Interviewer: This site mixes greasy patches with charged side chains and exposed backbone, so a binder has to cover the first while finding polar partners for the rest. The target is restriction endonuclease subunit S from Lentibacillus, possibly just one domain, and the binder is an antibody Fv.

Target sequence: MLVAALFAYHNGTLLQRLTESEHGLPSMVYDRQMLDKDAGEYIRHSESPKMVMLDEASDAKRIYEGDIVMQLMTEKCAIVSPEHAGAILPYNFMHIEVDTDRINPFYFVYWWDWSPEALAQRHQMKQGSSSVQKITARQLQDLHITLPPLDKQQRMGKVNQNRKRIQYLRQKREALMDQYLAQQFFRRNMYDDNRKTTPATG

Starting VH and VL: VH: QVQLKESGPGLVAPSQSLSITCTVSGFSLTSYAVNWIRQPPGKGLEWLGMITTDGSTSYNSALKSRLSITKDNSKSQVFLKMNSLQTDDTARYYCARDPEEEDAGWFFEYWGQGTLVTVSA VL: DIQMTQTTSSLSASLGDRVTISCRASHDVFNYLNWYQQKPDGTLKLLIYYRKDLDSGVPSRFSGSGSGTDYSLTISNLEQEDVATYFCQQNEDNPLTFGGGTKLEIK

Predicted starting complex, target first:
């Protein structure tokens, strides 16, 4: 069984420690909503990302397209999309660097989310407590992964990417249908068919 | 600006319960987690537990059976309750804010001044 | 549980000196190591988080270093206001634990 010692783990930046510059360039701050979008979710009421103004000399942790990121409190894992490239990674997120000659990043996320091997290790970490805890760096270092050949990893990675795309489109369709039906009901059935004048004010 | 202030009973008899209130200002309890830490006289610091923005808790396992942390977001108050007090629970009790907005960094950016609790017969 | 040890409980130095305070963990804390200052009146302040990163407003004469189980806080150009007790704390694993403290006095 391959030891996860082939992974490199990089913490994010504490945002309040950032030194902003009046003359800096805007950078997005990666957040839970961006993580959810990168994981294949459609966000019905998307908020604009937080922006910080940083100069060129800033050493804030950035993430780029294809990077594996994990939120330590929730164990949620995703691959950074092109839309989020260059974002600042917050302190409670981890960038997981893998040797792409051995490990396909999309396969890693699939393994983490669905494999019995990963799920068994994740279950041991939590023990079913209601207590709030993060994944420790020790727990990450002790992960064991069994890797199929890279060509199989690539096929499974593509399958998972397609599954997440289908999930996104289904959620988007549901949101648009809900919005359409509500618009038809409240404009047509509620107001046009029941046009009784009520007293003003109120 | 950001302030935390502990208010407690001062003197408590053994076997009784302790209740301490942390009143916060300059931030919302829906935005930041709050921790409790104590310091026996002349000794070091001991973490007691945390309450997150959504009300979830984490406790020091050595004390978990005796501790309860709750809050009232609308009053900007966090409450520590500790049962079955003994004389070695004599300490200065602090509340402290976690540094991460709507998340947890598990360290203590802003501290209250602390309140002394003496457990004595 | 991760035990934190500061073997030096008390330290005296002169103004302008460079002092180093040591902290040892029973297990690797993977740089999840923070430093606090407790003034004589009991007030507590964060100095350093994640091994070496200064909190806002902390003077640059404070620095953190180390890795694995061995960490240090260094104060260069010691000033009178640095009279305090210094605690390390790990946030790798729960329960969060502190070192016993190192009291710094000026001669």
């Amino acid at each position: 069984m391959l030891v996860a010692a082939l992974f490199a783990y990089h913490n994010g930046t504490l945002l309040q420690r950032l030194t902003e510059s009046e003359h800096g360039l805007p950078s997005m701050v990666y957040d839970r909503q961006m993580l959810d979008k990168d994981a294949g979710e459609y966000i019905r009421h998307s908020e604009s990302p937080k922006m910080v103004m940083l100069d060129e000399a800033s050493d804030a942790k950035r993430i780029y397209e294809g990077d594996i990121v994990m939120q330590l409190m929730t164990e949620k894992c995703a691959i950074v999309s092109p839309e989020h490239a260059g974002a600042i990674l917050p302190y409670n997120f981890m960038h997981i660097e893998v040797d792409t000659d051995r490990i396909n990043p999309f396969y890693f996320v699939y393994w983490w989310d669905w494999s019995p091997e990963a799920l068994a290790q994740r279950h041991q970490m939590k023990q079913g407590s209601s207590s709030v805890q993060k994944i420790t760096a020790r727990q990450l270092q002790d992960l064991h992964i069994t890797l199929p050949p890279l060509d199989k990893q690539q096929r499974m990675g593509k399958v998972n990417q397609n599954r997440k795309r289908i999930q996104y489109l289904r959620q988007k369709r549901e949101a648009l249908m809900d919005q359409y039906l509500a618009q038809q009901f409240f404009r047509r059935n509620m107001y046009d068919d029941n046009r009784k004048t009520t007293p003003a004010t109120g | 600006q950001v302030q935390l202030k502990e208010s407690g009973p001062g003197l408590v008899a053994p076997s009784q319960s302790l209740s301490i209130t942390c009143t916060v200002s300059g931030f919302s309890l829906t935005s930041y987690a709050v921790n409790w830490i104590r310091q026996p006289p002349g000794k070091g610091l001991e973490w007691l537990g945390m309450i997150t923005t959504d009300g979830s808790t984490s406790y020091n396992s050595a004390l978990k059976s005796r501790l309860s942390i709750t809050k009232d977001n609308s009053k900007s108050q966090v409450f520590l309750k500790m049962n079955s007090l003994q004389t070695d629970d004599t300490a200065r009790y602090y509340c402290a804010r976690d540094p991460e907005e709507e998340d947890a960094g598990w360290f203590f950016e802003y501290w209250g001044q602390g309140t002394l609790v003496t457990v004595s017969a | 549980d991760i035990q934190m040890t500061q073997t030096t409980s008390s330290l005296s130095a002169s103004l302008g000196d460079r002092v180093t305070i040591s902290c040892r963990a029973s297990h690797d804390v993977f740089n999840y190591l923070n430093w606090y200052q407790q003034k004589p009146d009991g007030t507590l302040k964060l100095l350093i988080y994640y091994r070496k990163d200064l909190d806002s407003g902390v003077p640059s004469r404070f620095s953190g270093s180390g890795s694995g189980t061995d960490y240090s806080l260094t104060i260069s150009n010691l000033e009178q206001e640095d009279v305090a007790t210094y605690f390390c704390q790990q946030n790798e694993d729960n329960p969060l634990t502190f070192g016993g403290g190192t009291k710094l006095e000026i001669k």

Designer: Every structure and outcome here is computed, and none comes from an assay. H: and L: mark the heavy and light chains, each numbered sequentially, while unprefixed residues are the target's. Each candidate is compared with the parent, the best design so far.

Interviewer: Take H:S58T + L:F30I. H:Ser58 hydrogen-bonds to the Val132 backbone, and L:Phe30 lies against Ala137, Arg138 and Gln141. Is the pair harmful or helpful?

Designer: Very harmful, by prediction. The complex can't be modelled reliably, so no contacts explain it, and neither mutation can be singled out.

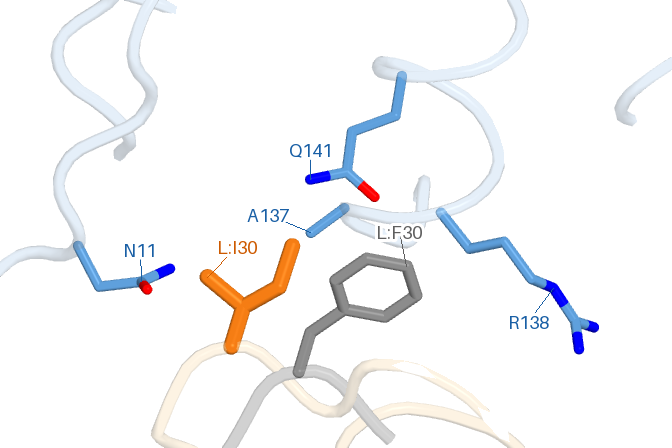
L:F30I near Ala137, Arg138 and Gln141, with the old side chain gray, the new one orange and the target's residues blue. In every panel, a dashed line is a polar contact in that particular model; the text counts only contacts that most of the models share.

Interviewer: Does H:A33G + L:Y32N + L:E92D enhance affinity? H:Ala33 has no lasting contact, and L:Tyr32 hydrogen-bonds to Asn11 and touches Tyr91 and Ala137. L:Glu92 rests on Thr136 and Ala137, bonding to the backbone of Ala137 and Arg138.

Designer: No, predicted affinity is greatly diminished. Again no dependable structure emerges, though two well-connected side chains shrink at once, which may be too much.

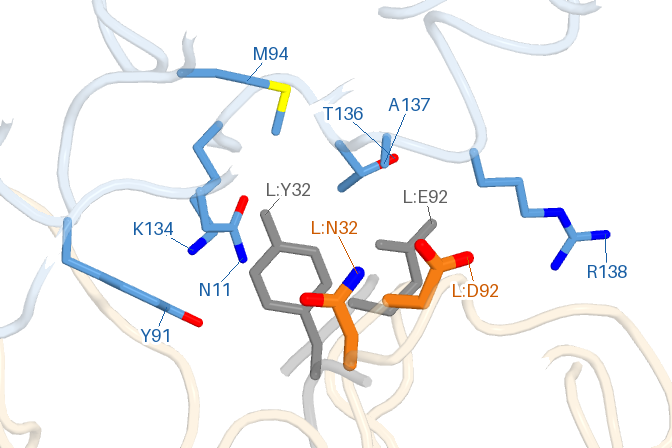
L:Y32N and L:E92D with Asn11, Tyr91, Ala137 and Arg138.

Interviewer: What happens with H:G105A? In CDR-H3, H:Gly105 only grazes Tyr91 and Asn92.

Designer: Predicted binding increases, and this becomes the parent. The alanine packs against Tyr91, although H:Glu100 loosens from Leu14. The methyl probably fills a small gap and may steady the loop.

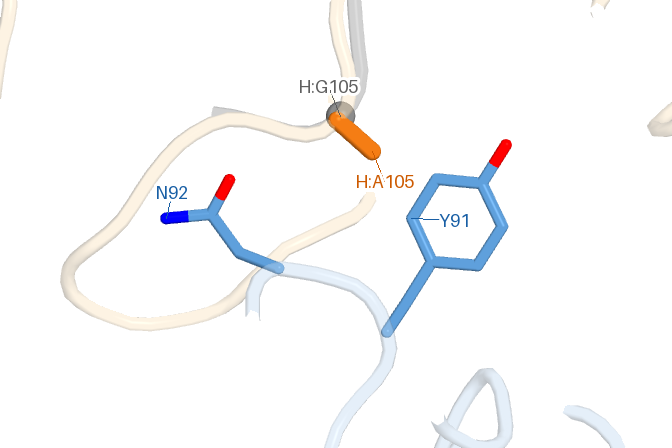
H:G105A beside Tyr91 and Asn92.

Interviewer: Is L:E92D alone harmful or helpful? That glutamate holds the backbone of Ala137 and Arg138.

Designer: Severely harmful in the model. Aspartate keeps the bond to Ala137 but loses Arg138 and the packing, while CDR-H3 contacts with Met73 and Gln133 go too. The charge is unchanged, so reach seems to matter.

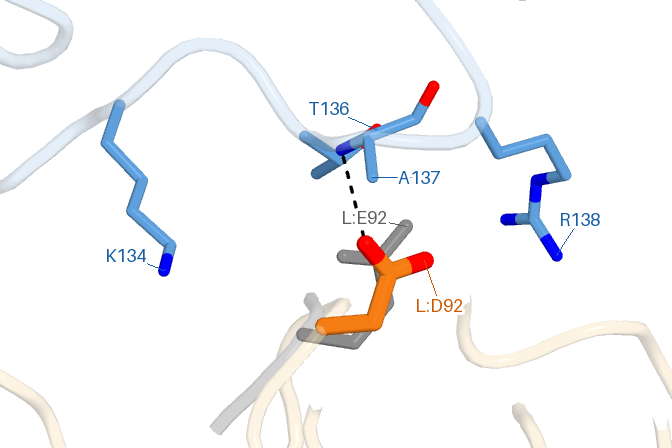
L:E92D with Thr136, Ala137 and Arg138.

Interviewer: Does L:Y32F improve on the parent? The tyrosine bonds to Asn11 and leans on Tyr91.

Designer: No, computed affinity is diminished. The ring still meets Tyr91, and L:Asn91 gains a hydrogen bond to that residue, but the Asn11 bond is gone. The hydroxyl apparently earns its place.

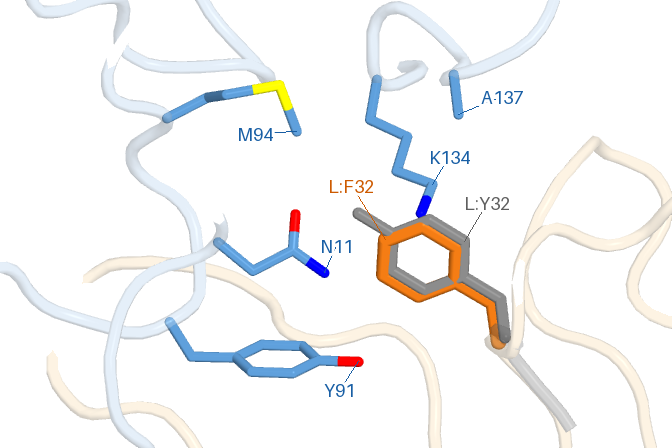
L:Y32F near Asn11 and Tyr91.

Interviewer: Suppose we introduce H:S58K + H:E102D. The serine bonds to the Val132 backbone, and the glutamate brushes Arg32. What happens?

Designer: Predicted binding drops sharply. Lysine touches Val132 without the hydrogen bond, and aspartate finds no partner. New bonds form to Ser130 and Ser131, but H:Thr57 loses its backbone pairing with Val132, and H:Glu101 its salt bridge with Lys50. Either mutation could be responsible.

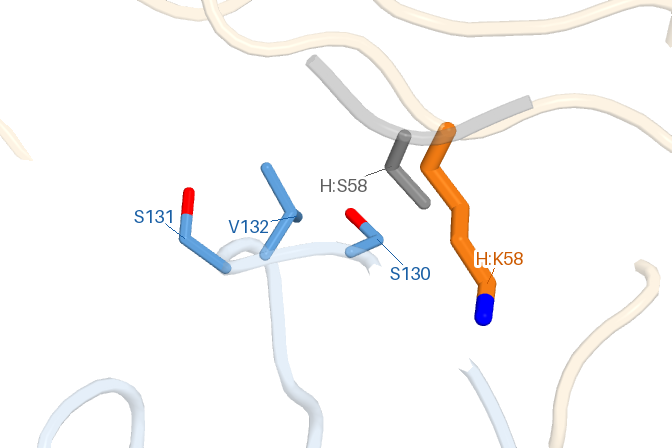
H:S58K beside Ser130, Ser131 and Val132.

Interviewer: Is L:Y32L + L:N94K harmful or helpful? L:Tyr32 engages Asn11 and Tyr91, while L:Asn94 skims Val132 and Gln133.

Designer: Strongly harmful, as modelled. Leucine hardly reaches either partner. Lysine bonds to Ser130 and the Val132 backbone, but H:Ser58 loses its own bond there. The result fits a need for tyrosine at L:32, though the lysine may contribute.

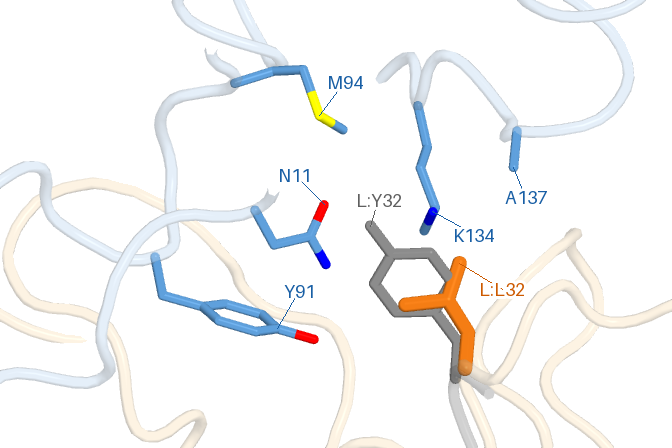
L:Y32L with Asn11 and Tyr91.

Interviewer: Does H:S56A + H:F107A + L:F30L raise affinity? H:Ser56 just meets Val132, H:Phe107 covers Leu14 and Tyr91, and L:Phe30 covers Ala137, Arg138 and Gln141.

Designer: No, it is predicted to be far weaker, with no trustworthy arrangement of the complex. Removing two rings plausibly strips away too much packing, but the mutations can't be separated.

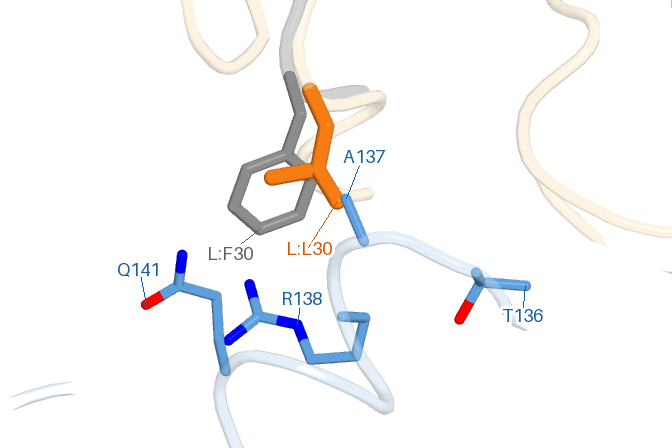
L:F30L laid onto the parent's pose, near Ala137, Arg138 and Gln141.

Interviewer: What does L:L54F do to binding? This CDR-L2 leucine makes no persistent contact.

Designer: Predicted binding stays put, so the parent stands. The ring merely brushes Arg17, presumably too peripheral for extra bulk to help.

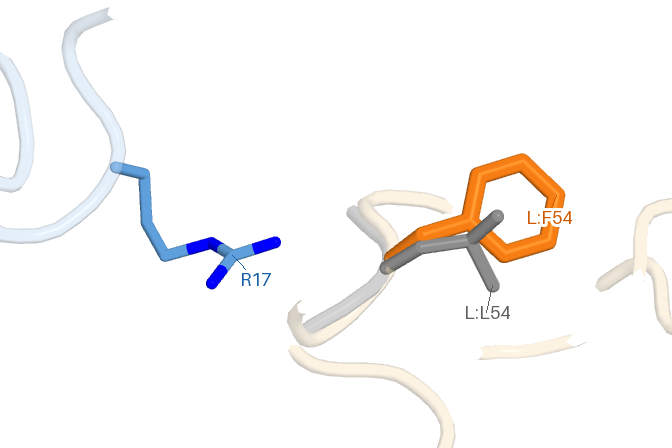
L:L54F near Arg17.

Interviewer: Is H:P99Q + H:E102D + L:D93K harmful or helpful? The proline sits on Leu14, the glutamate grazes Arg32, and the aspartate rests on Thr136.

Designer: Harmful, the prediction says. H:Gln99 trades Leu14 packing for a backbone bond to Gln16, L:Lys93 keeps Thr136, and H:Asp102 makes no stable contact. The Lys50 salt bridge vanishes in both candidates containing H:E102D, which casts suspicion on that mutation without isolating it.

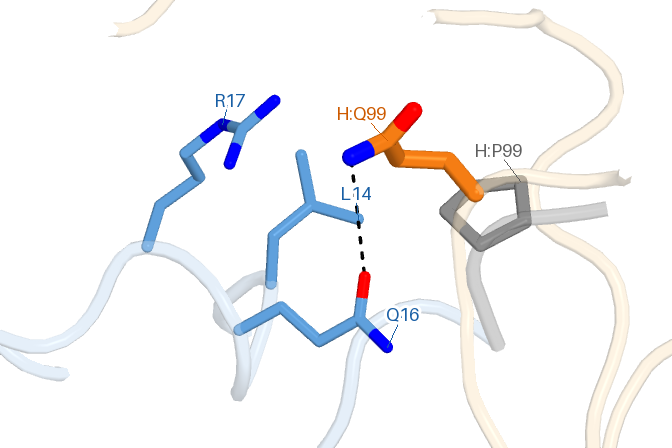
H:P99Q with Leu14, Gln16 and Arg17.

Interviewer: Does H:S56G + H:E100D show enhanced affinity? H:Ser56 lightly touches Val132, and H:Glu100 skims Leu14, Pro90, Tyr91 and Asn92.

Designer: Yes, enhanced in the prediction, and both mutations pass into the new parent. Glycine grazes Ser131 and Val132, and aspartate only Asn92. H:Asp103 gains packing on Met73, while L:Tyr32 loses it on Tyr91. These small shifts don't clearly explain the gain.

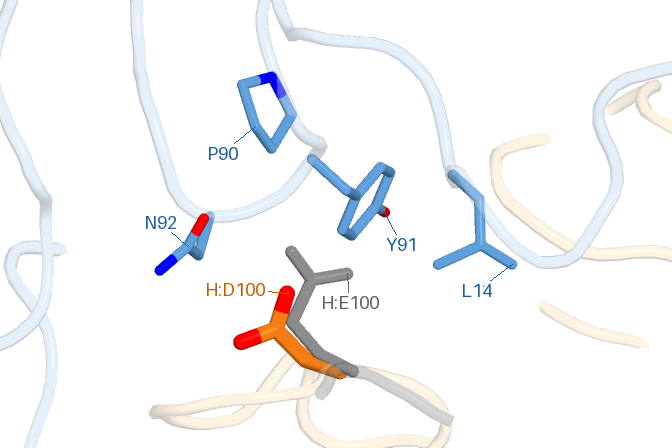
H:E100D near Leu14, Pro90, Tyr91 and Asn92.

Interviewer: What happens with H:E102S + H:W106Q + L:Y50S? The glutamate brushes Asp31 and Arg32, the tryptophan spans Val132, Gln133 and Lys134, and the tyrosine bonds to Asn11.

Designer: Computed binding holds about level, and the parent stays. H:Ser102 sits free, H:Gln106 just reaches Lys134, and L:Ser50 grazes Tyr91, to which L:Asn91 gains a hydrogen bond. The contacts don't explain why so much loss is tolerated, but neither ring appears essential.

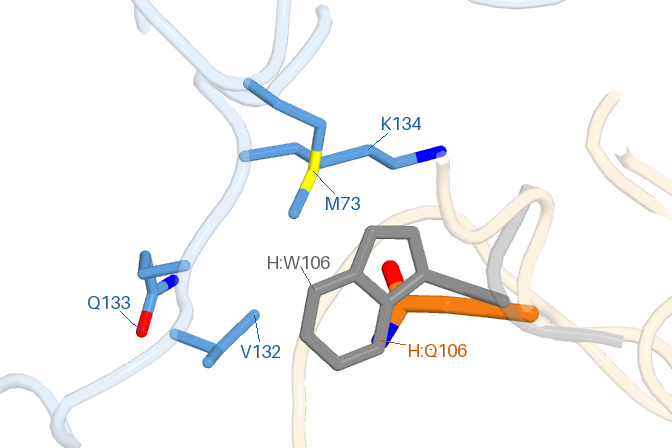
H:W106Q with Met73, Val132, Gln133 and Lys134.

Interviewer: Is H:G56E harmful or helpful? The glycine has only faint contact with Ser131 and Val132.

Designer: Neither; it is predicted to be roughly neutral and isn't kept. Glutamate packs against Val132 and H:Lys64 gains a bond to Ser130, but H:Thr57 loses one to Ser131. These may cancel, and glycine itself seems unnecessary.

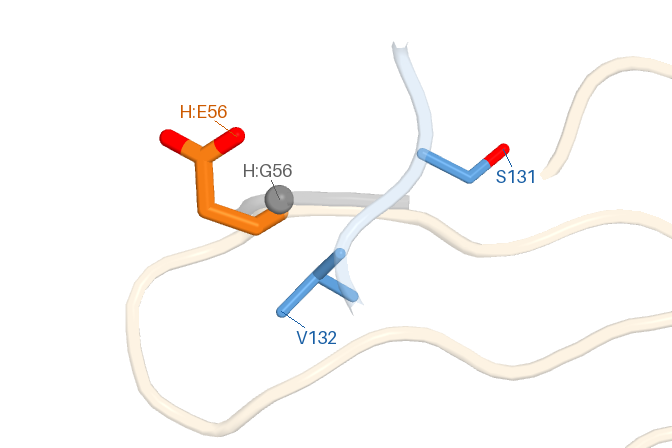
H:G56E beside Ser131 and Val132.

Interviewer: Does L:F30V bind more tightly? The phenylalanine lies across Ala137, Arg138 and Gln141.

Designer: No, modelled affinity falls. Valine reaches only Ala137, and the bond from H:Thr57 to Ser131 is lost. This helix face seems to want a broad ring, consistent with the poorer candidates carrying isoleucine or leucine here.

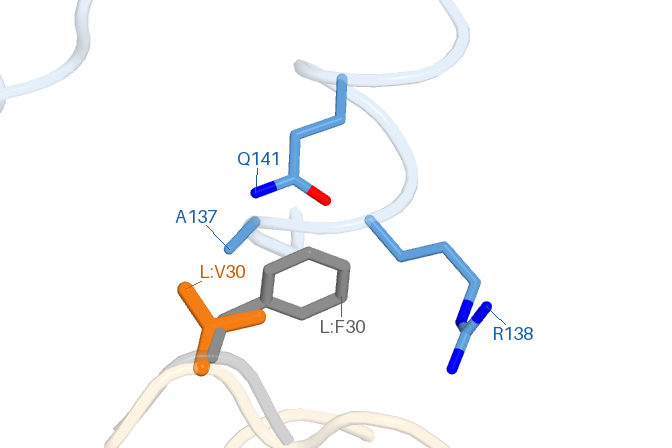
L:F30V against Ala137, Arg138 and Gln141.

Interviewer: And if we introduce H:W106F + L:S56A + L:D93E? The tryptophan covers Val132 through Lys134, the serine grazes Arg17, and the aspartate touches Thr136.

Designer: Expected binding barely moves, so the parent remains. Phenylalanine keeps those contacts and adds Met73, alanine still grazes Arg17, and glutamate loosens from Thr136. H:Pro99 loses a backbone bond to Gln16. A smaller ring appears sufficient at H:106.

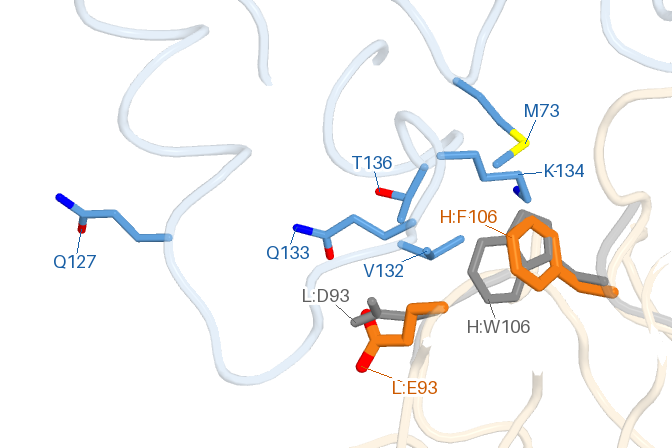
H:W106F and L:D93E with Met73, Val132, Lys134 and Thr136.

Interviewer: Is H:E109D + L:Y50L + L:N91D harmful or helpful? H:Glu109 forms a salt bridge with Arg17, L:Tyr50 bonds to and packs against Asn11, and L:Asn91 has a backbone hydrogen bond with Lys134.

Designer: Helpful, by prediction, and all three are kept. H:Asp109 gives up Arg17 and only brushes Gln16, while L:Leu50 packs against Asn11 without the bond. L:Asp91 retains the backbone bond and adds a salt bridge with Lys134. That charge pairing is a plausible source of the gain, though no candidate tests it alone.

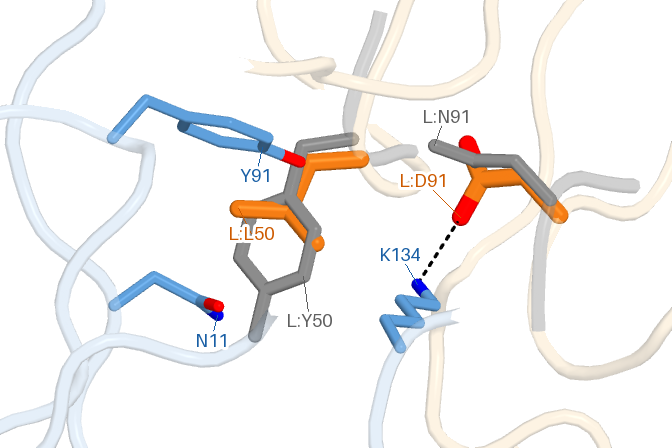
L:Y50L and L:N91D with Asn11, Tyr91 and Lys134.

Interviewer: Which design is best overall?

Designer: That last candidate, carrying H:S56G + H:E100D + H:G105A + H:E109D + L:Y50L + L:N91D. It is predicted to bind far better than the start, with a confidently modelled interface.

Final VH and VL: VH: QVQLKESGPGLVAPSQSLSITCTVSGFSLTSYAVNWIRQPPGKGLEWLGMITTDGGTSYNSALKSRLSITKDNSKSQVFLKMNSLQTDDTARYYCARDPDEEDAAWFFDYWGQGTLVTVSA VL: DIQMTQTTSSLSASLGDRVTISCRASHDVFNYLNWYQQKPDGTLKLLIYLRKDLDSGVPSRFSGSGSGTDYSLTISNLEQEDVATYFCQQDEDNPLTFGGGTKLEIK

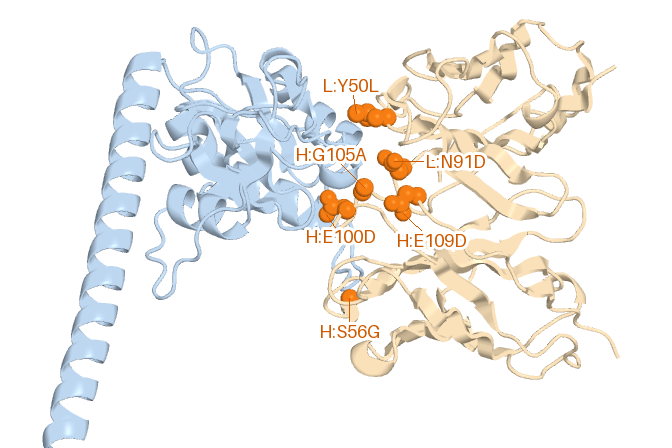
The whole final complex, with the target pale blue, the binder pale orange and the side chains that differ from the start as orange spheres.

Interviewer: So what does this target want from a binder?

Designer: The predictions most clearly favor phenylalanine at L:30 across Ala137, Arg138 and Gln141, tyrosine at L:32 bonding to Asn11, and glutamate at L:92 reaching the backbone of Ala137 and Arg138. They also favor alanine over glycine at H:105, against Tyr91.

With less direct evidence, they favor H:Thr57 and H:Ser58 holding the Val132 backbone, and H:Pro99 and H:Phe107 covering Leu14. Acids suit the basic residues, with L:Asp91 facing Lys134, H:Glu101 facing Lys50 and H:Asp103 facing Arg32. H:56, H:106, L:50 and L:54 look more forgiving.

The changes to avoid are shortening L:Glu92, removing the L:Tyr32 hydroxyl and replacing the L:Phe30 ring with a small branched side chain, and H:E102D deserves caution. Even a conservative swap can be costly in these predictions when it removes the very atoms that reach the target.